The target was ribosomal large subunit pseudouridine synthase B, possibly a single domain of it.

Target sequence: MQALKYTSREVNRNFRIKVSGLGIHELKGFTGFVGLVGSELANNLLDRAFRSRADKVECKLRRGLKITFYYK

Starting binder sequence: MSKSIRRSFGILANALKELFRSFPKEQRKMMRKFEKAVASEDPKELRKFVREAKREVKKAAKKLSKDEREDMLEYGKEFAELMESVIRVLEAQ

The predicted pose of the binder on its target:
């Protein structure tokens, strides 16, 4: 199991994180994201989000779930 | 409880495991309490769990370096906020 490469502080400084596709509500933030994907996938997606030059990075997951990183 | 709420608590279970990753004894204890509170389907029991989790985070964080403590406290605050948001959805059903 891979440990998180990023701290919650550095992630939250740079991004708002939205978790979509859970039905009648949305989970927001780093904690919901980590809980959804686990630390290994979280590291890979954060590597991608930090390398992006776009204001928004969308990551489609299985079963209709989506993670969106909004650059601050 | 609905499927979507159960899924949300499944996500919160994983978040809780990560919150106490460095404290396996506390992790097992908190996971047992979380599972009991979720099984009750009672917002009062779930909020009681959230208060207990917040206390346990503060206690465990004192054992960490200053930077790791601040990270754990922020993660724990977000966990509590997510728990409350799901509890409110449960209450609305």
């Amino acid at each position: 199991m891979q440990a998180l490469k990023y701290t919650s502080r550095e992630v939250n400084r740079n991004f708002r994180i939205k978790v979509s596709g859970l039905g009648i509500h949305e989970l927001k933030g780093f904690t919901g994201f980590v809980g959804l994907v686990g630390s290994e996938l979280a590291n890979n997606l954060l590597d991608r989000a930090f390398r992006s030059r776009a204001d928004k990075v969308e990551c489609k997951l299985r079963r209709g779930l989506k993670i969106t990183f909004y650059y601050k | 409880m609905s499927k979507s709420i159960r899924r949300s608590f499944g996500i919160l279970a994983n978040a809780l495991k990560e919150l106490f990753r460095s404290f396996p004894k506390e992790q097992r204890k908190m996971m047992r309490k979380f599972e009991k509170a979720v099984a009750s389907e009672d917002p009062k029991e779930l909020r009681k769990f959230v208060r207990e989790a917040k206390r346990e985070v503060k206690k465990a964080a004192k054992k960490l370096s200053k930077d790791e403590r601040e990270d754990m406290l922020e993660y724990g605050k977000e966990f509590a906020e997510l728990m409350e948001s799901v509890i409110r959805v449960l209450e609305a059903q």

Every structure and every effect on binding described here came from computation, not from an experiment.

## Design 1: Q93M

Q93M appeared inconsequential for predicted binding. The binder's last residue, in a loop, only grazed target I24, whether it was glutamine or methionine. A greasier side chain probably offered little so far out on the rim, and the starting design remained the incumbent.

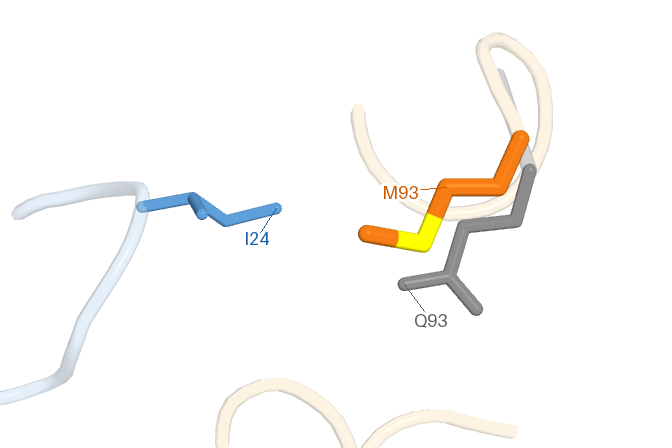
Q93M beside target I24, with the old side chain in gray, the new one in orange and target residues in blue. Dashes in these pictures mark polar contacts in a single prediction; the discussion ignores those that don't recur across predictions.

## Design 2: L82N

For L82N, in the binder's helix 4, the computed verdict was strongly stabilizing for binding. Leucine had rested against target L27 and T31. Asparagine kept the L27 contact while hydrogen bonding to T31 and the backbone of K28. Binder E78 also settled against target G29 and T31, and binder L12 against L27, though binder Y75 lost its backbone hydrogen bond to T31.

An amide is about the size of a leucine side chain but can pair with polar groups that leucine merely covers, which likely explained the gain. This design became the incumbent.

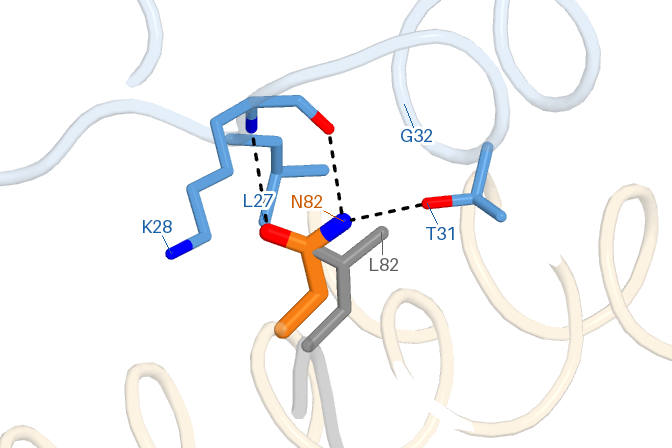
L82N with target L27, K28, T31 and G32.

## Design 3: E78Y

It seemed from the prediction that the E78Y variant bound far less strongly than the incumbent. From helix 4, glutamate had hydrogen bonded to target N12 and T31 and to the backbone of F30 and T31. Tyrosine only leaned on N12. A carboxylate can accept hydrogen bonds from several directions at once, an arrangement that a bulky ring with a single hydroxyl apparently could not reproduce.

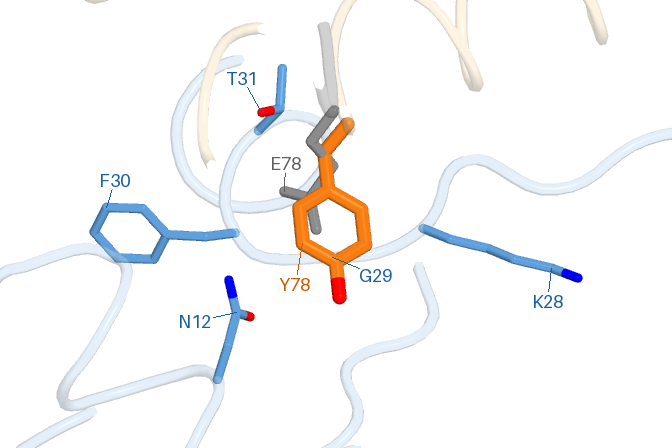
E78Y with target N12 and K28 through T31.

## Design 4: Y75K

The modelled complex bearing Y75K was likely looser than the incumbent's. Lysine preserved this helix 4 position's contacts with target F30 and T31 and reached S8 as well, but binder D71 lost its salt bridge to target R9. A flexible, charged chain may have suited the surface around F30 less well than a flat ring, and it may also have disturbed the nearby charge pairing.

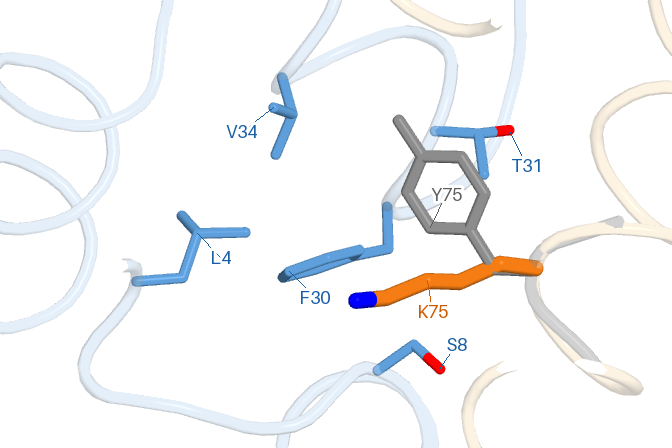
Y75K with target L4, S8, F30, T31 and V34.

## Design 5: E74Q

E74Q appeared highly detrimental to predicted binding. The helix 4 glutamate had lain against target R9 and hydrogen bonded to N12, whereas glutamine only brushed S8 and N12. The salt bridge from binder D71 to R9 disappeared too. Since the change kept the shape and removed the charge, negative charge near R9 probably mattered, although E74 had formed no salt bridge itself.

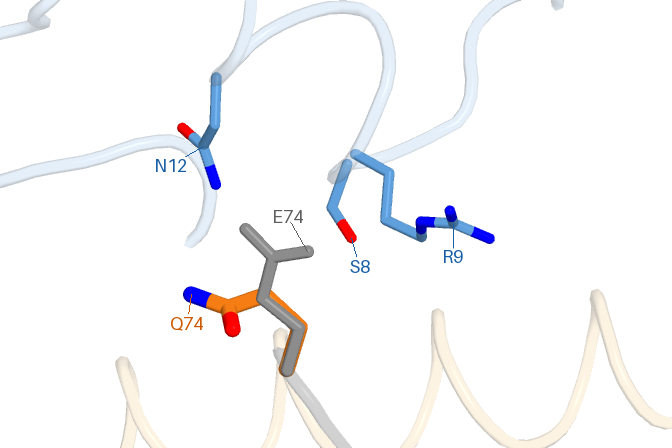
E74Q with target S8, R9 and N12.

## Design 6: Y75F

Y75F was judged neutral for binding in the model. Phenylalanine sat against target F30 and T31 just as tyrosine had. Taken with Y75K, this suggested that the ring did the useful work and the hydroxyl was dispensable. The incumbent kept its tyrosine.

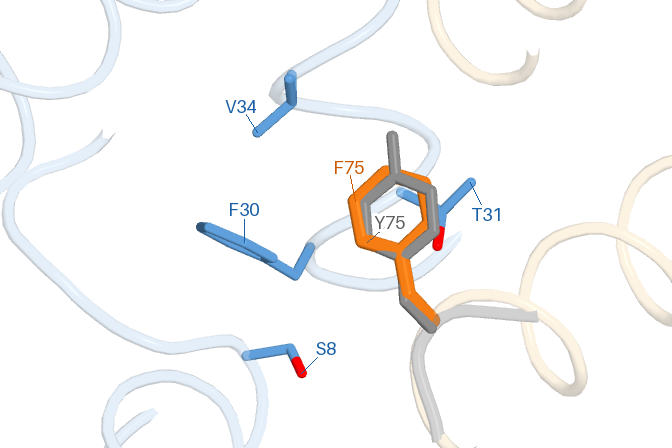
Y75F with target S8, F30, T31 and V34.

## Design 7: D71P

The D71P variant seemed, by prediction, to bind less strongly than the incumbent. Aspartate in helix 4 had touched target T7 and R9, with a salt bridge to R9 and a backbone hydrogen bond to S8. Proline retained only the T7 contact, and binder E74 lost its hydrogen bond to target N12. Proline lacks both a charge and a backbone NH and can distort a helix, so this design could not separate those possible causes.

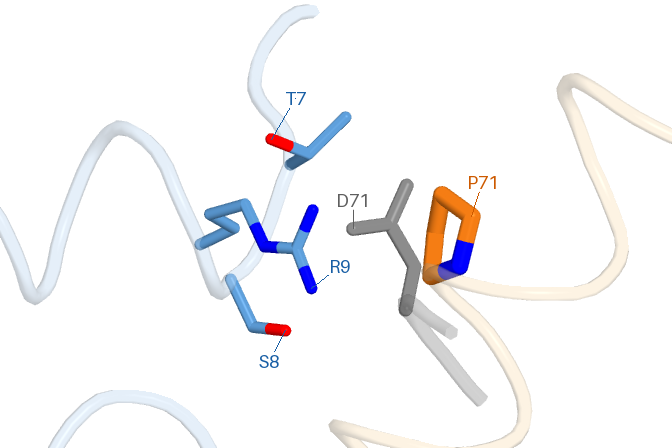
D71P with target T7, S8 and R9.

## Design 8: E78F

With E78F, the predicted complex was much looser than with the incumbent. Phenylalanine touched target N12 and G29 but made none of glutamate's hydrogen bonds to N12, F30 or T31. Aromatic rings with and without a hydroxyl had now fared alike, strengthening the inference that this site depended on polar pairing that added bulk could not replace.

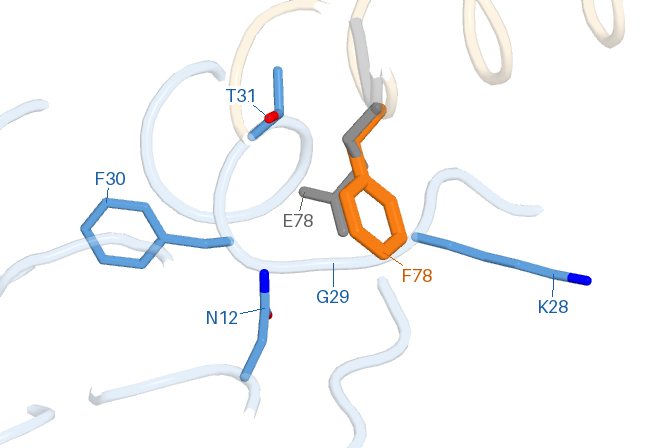
E78F with target N12 and K28 through T31.

## Design 9: L12A

L12A, in the binder's helix 1, appeared detrimental to computed binding. Alanine still touched target L27, as leucine had, but binder S8 and V89 both lost contacts with target H25. The larger side chain may have covered L27 more fully and helped hold its neighbors in position along that target loop.

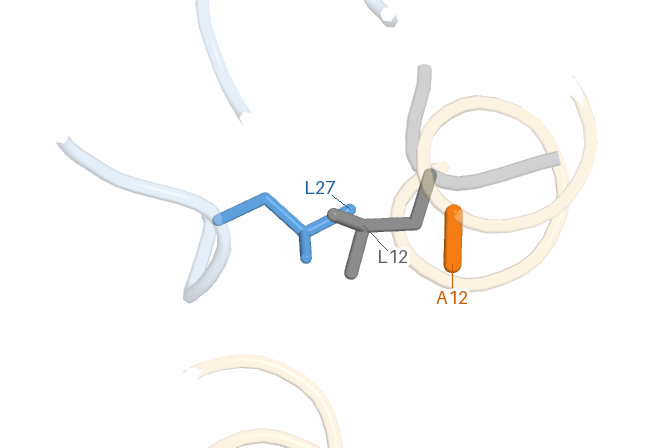
L12A beside target L27.

## Design 10: E74L

For E74L, the predicted verdict was destabilizing for binding. Leucine lay against target S8 and R9 but could not hydrogen bond to N12, and binder E78 lost a hydrogen bond to target T31. The penalty was milder than for glutamine, perhaps because leucine stayed in contact with R9. Both neutral replacements fell short, consistent with a preference for an acid here.

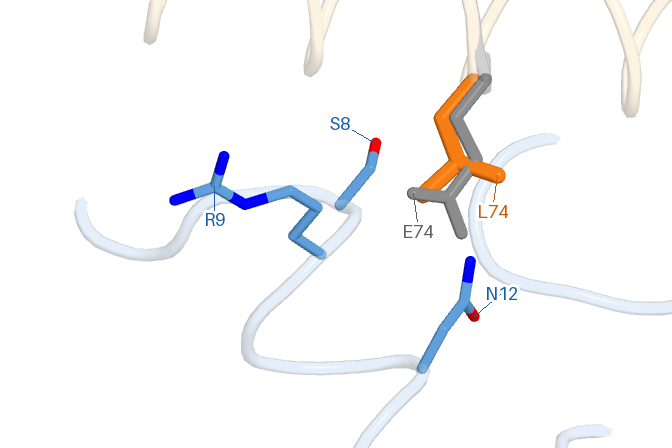
E74L with target S8, R9 and N12.

## Design 11: N14H

In the model, the N14H variant seemed to bind less strongly than the incumbent. Like asparagine, histidine at this helix 1 position touched target G35 and hydrogen bonded to its backbone. Only a distant contact, between binder R21 and target M1, was lost, and that had also vanished in the neutral Y75F design. The contacts therefore did not explain the decline.

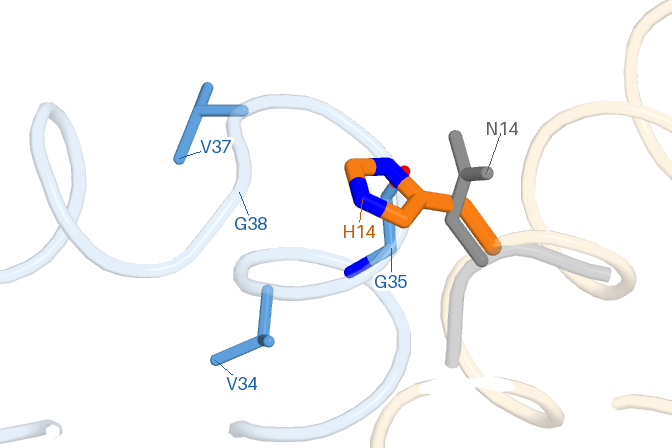
N14H with target V34, G35, V37 and G38.

## Design 12: R7H

The complex carrying R7H was predicted to be looser than the incumbent's. Arginine had stretched from helix 1 to lie against target L22 and L65, while histidine scarcely reached L22. Binder S4 gained a hydrogen bond to the L22 backbone, evidently without making up the difference. Arginine's long carbon chain can serve as a hydrophobic surface, so reach was probably what histidine lacked.

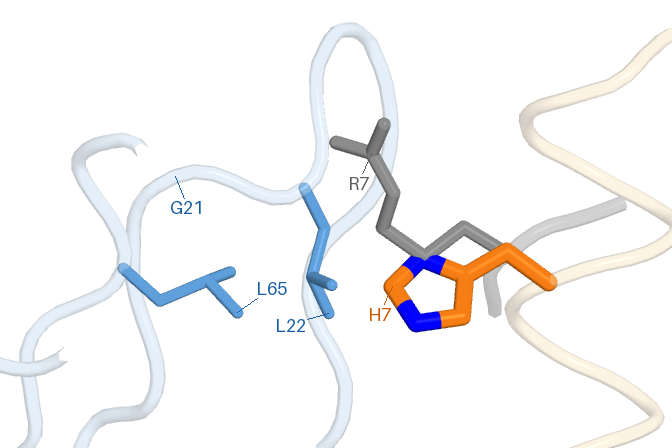
R7H with target G21, L22 and L65.

## Design 13: S4R

S4R appeared beneficial to predicted binding. Serine, early in helix 1, had made only glancing contact with target L22, G23 and H25. Arginine lay along G23 and I24 and hydrogen bonded to the I24 backbone. Binder R7 and I11 traded contact with L22 for I24, and binder S8 shifted its hydrogen bond to the backbone of H25. The longer side chain seemed to engage a loop that serine could hardly reach. The new incumbent carried both L82N and S4R.

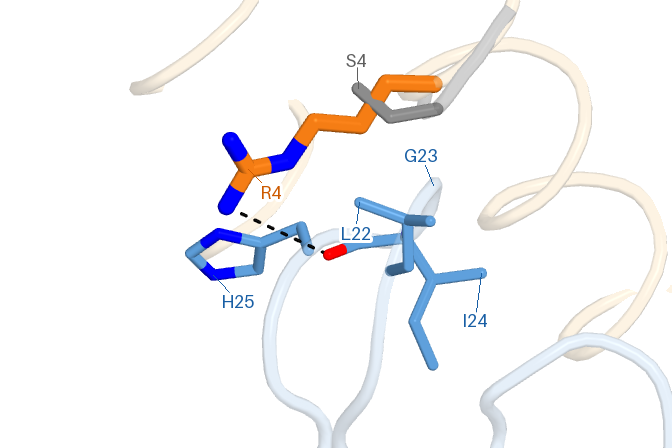
S4R with target L22, G23, I24 and H25.

## Design 14: V89A

V89A was computed to be stabilizing for binding. Valine and alanine both touched target H25 from late in helix 4, so the visible differences lay elsewhere. Binder E81 gained a salt bridge to target K28, and binder S85 a backbone hydrogen bond to H25. Alanine is small and favors helices, which may have let this helix settle closer to the target loop.

Binder E74 lost its hydrogen bond to target N12, suggesting that this bond was not essential. V89A joined the earlier changes in the incumbent.

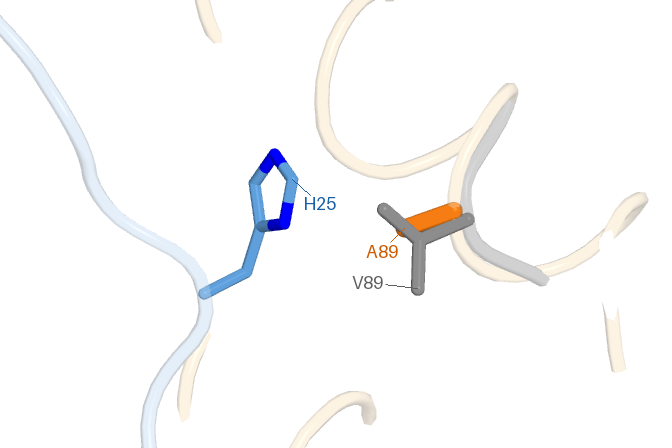
V89A beside target H25.

## Design 15: E78Y

Tried again on the updated incumbent, the E78Y variant seemed to bind far less strongly in the prediction. The model could not place this binder on the target reliably, so no new contacts could be read from it. The changes at positions 4 and 89 had apparently not made glutamate's hydrogen bonds to target N12, F30 and T31 expendable.

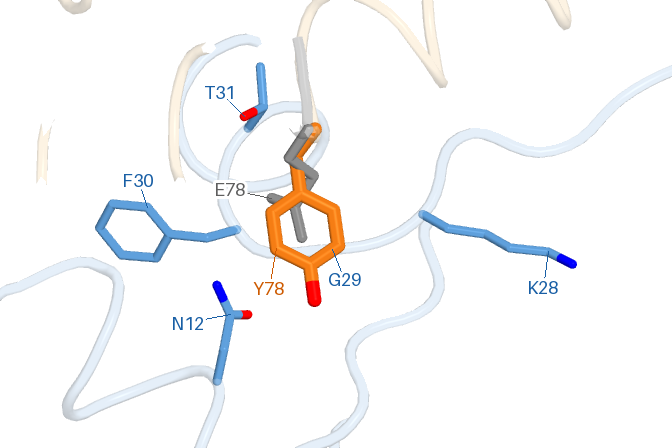
E78Y with target N12 and K28 through T31.

## Design 16: N14L

The binder bearing N14L formed a modelled complex that was likely much looser than the incumbent's. Leucine still touched target G35 but could not hydrogen bond to its backbone, and the salt bridge from binder E81 to target K28 was lost as well. Histidine had kept the hydrogen bond and suffered less, though in an earlier incumbent. Together the variants suggested that the bond mattered but was not sufficient, and that asparagine's compact shape may also have helped.

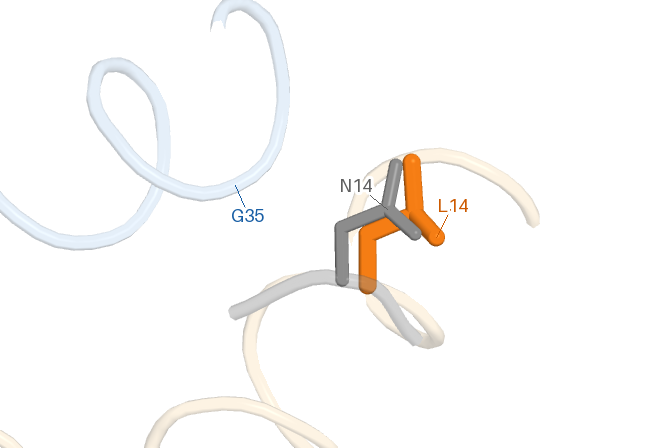
N14L beside target G35.

## Design 17: N82E

N82E appeared strongly detrimental to predicted binding. Glutamate kept the contact with target L27 and the hydrogen bond to the K28 backbone, and it also leaned on K28, but it lost the hydrogen bond to T31. Binder E78 lost a hydrogen bond to T31 too, along with its contact with G29. Glutamate is longer than asparagine, cannot donate a hydrogen bond when charged, and here added another acid beside binder E78 and E81. Neither it nor leucine bonded to T31, which may explain why both trailed asparagine. The incumbent stood.

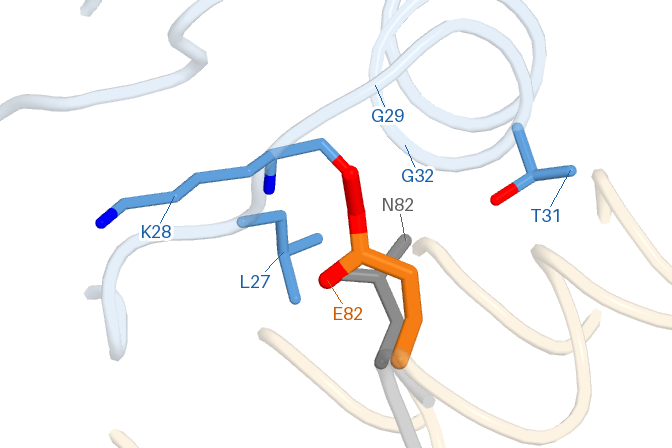
N82E with target L27, K28, G29, T31 and G32.

## What the predictions favored

The best design overall was design 14, which combined S4R, L82N and V89A. Its interface was modelled with confidence, and its predicted binding was far better than that of the start.

Final binder sequence: MSKRIRRSFGILANALKELFRSFPKEQRKMMRKFEKAVASEDPKELRKFVREAKREVKKAAKKLSKDEREDMLEYGKEFAENMESVIRALEAQ

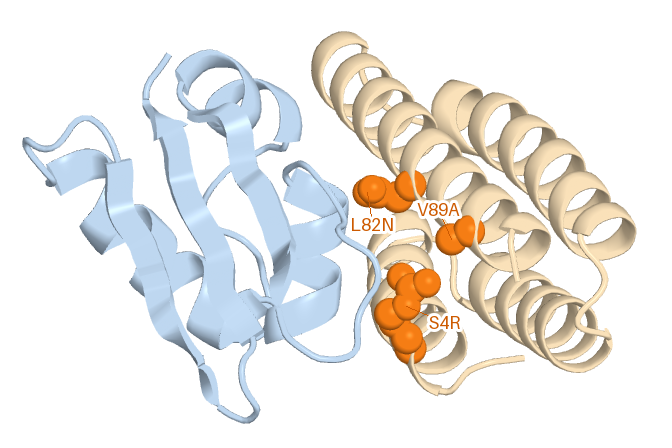
The whole final complex, with the target in pale blue, the binder in pale orange and the side chains that differ from the start as orange spheres.

The predictions favored precise polar pairing between binder helix 4 and the target stretch from K28 to T31, supplied by glutamate at 78 and asparagine at 82. They also favored acids at 71 and 74 near target R9, an aromatic ring at 75 against target F30, and a small residue at 89 beside target H25.

On helix 1, they favored long side chains at 4 and 7, where arginines reached target G23, I24 and L65, along with leucine at 12 against target L27 and asparagine at 14 for the backbone of target G35. Binder I11, E18, E70 and E81 also contributed contacts but were never changed, so their importance went untested.

The changes to avoid, by these predictions, were aromatic rings at 78, leucine or glutamate at 82, neutral replacements at 74, proline at 71, lysine at 75, shorter side chains at 7 or 12, and histidine or leucine at 14. Above all, the modelled target favored binder side chains with the right length and chemistry to hydrogen bond to its exposed backbone and to T31.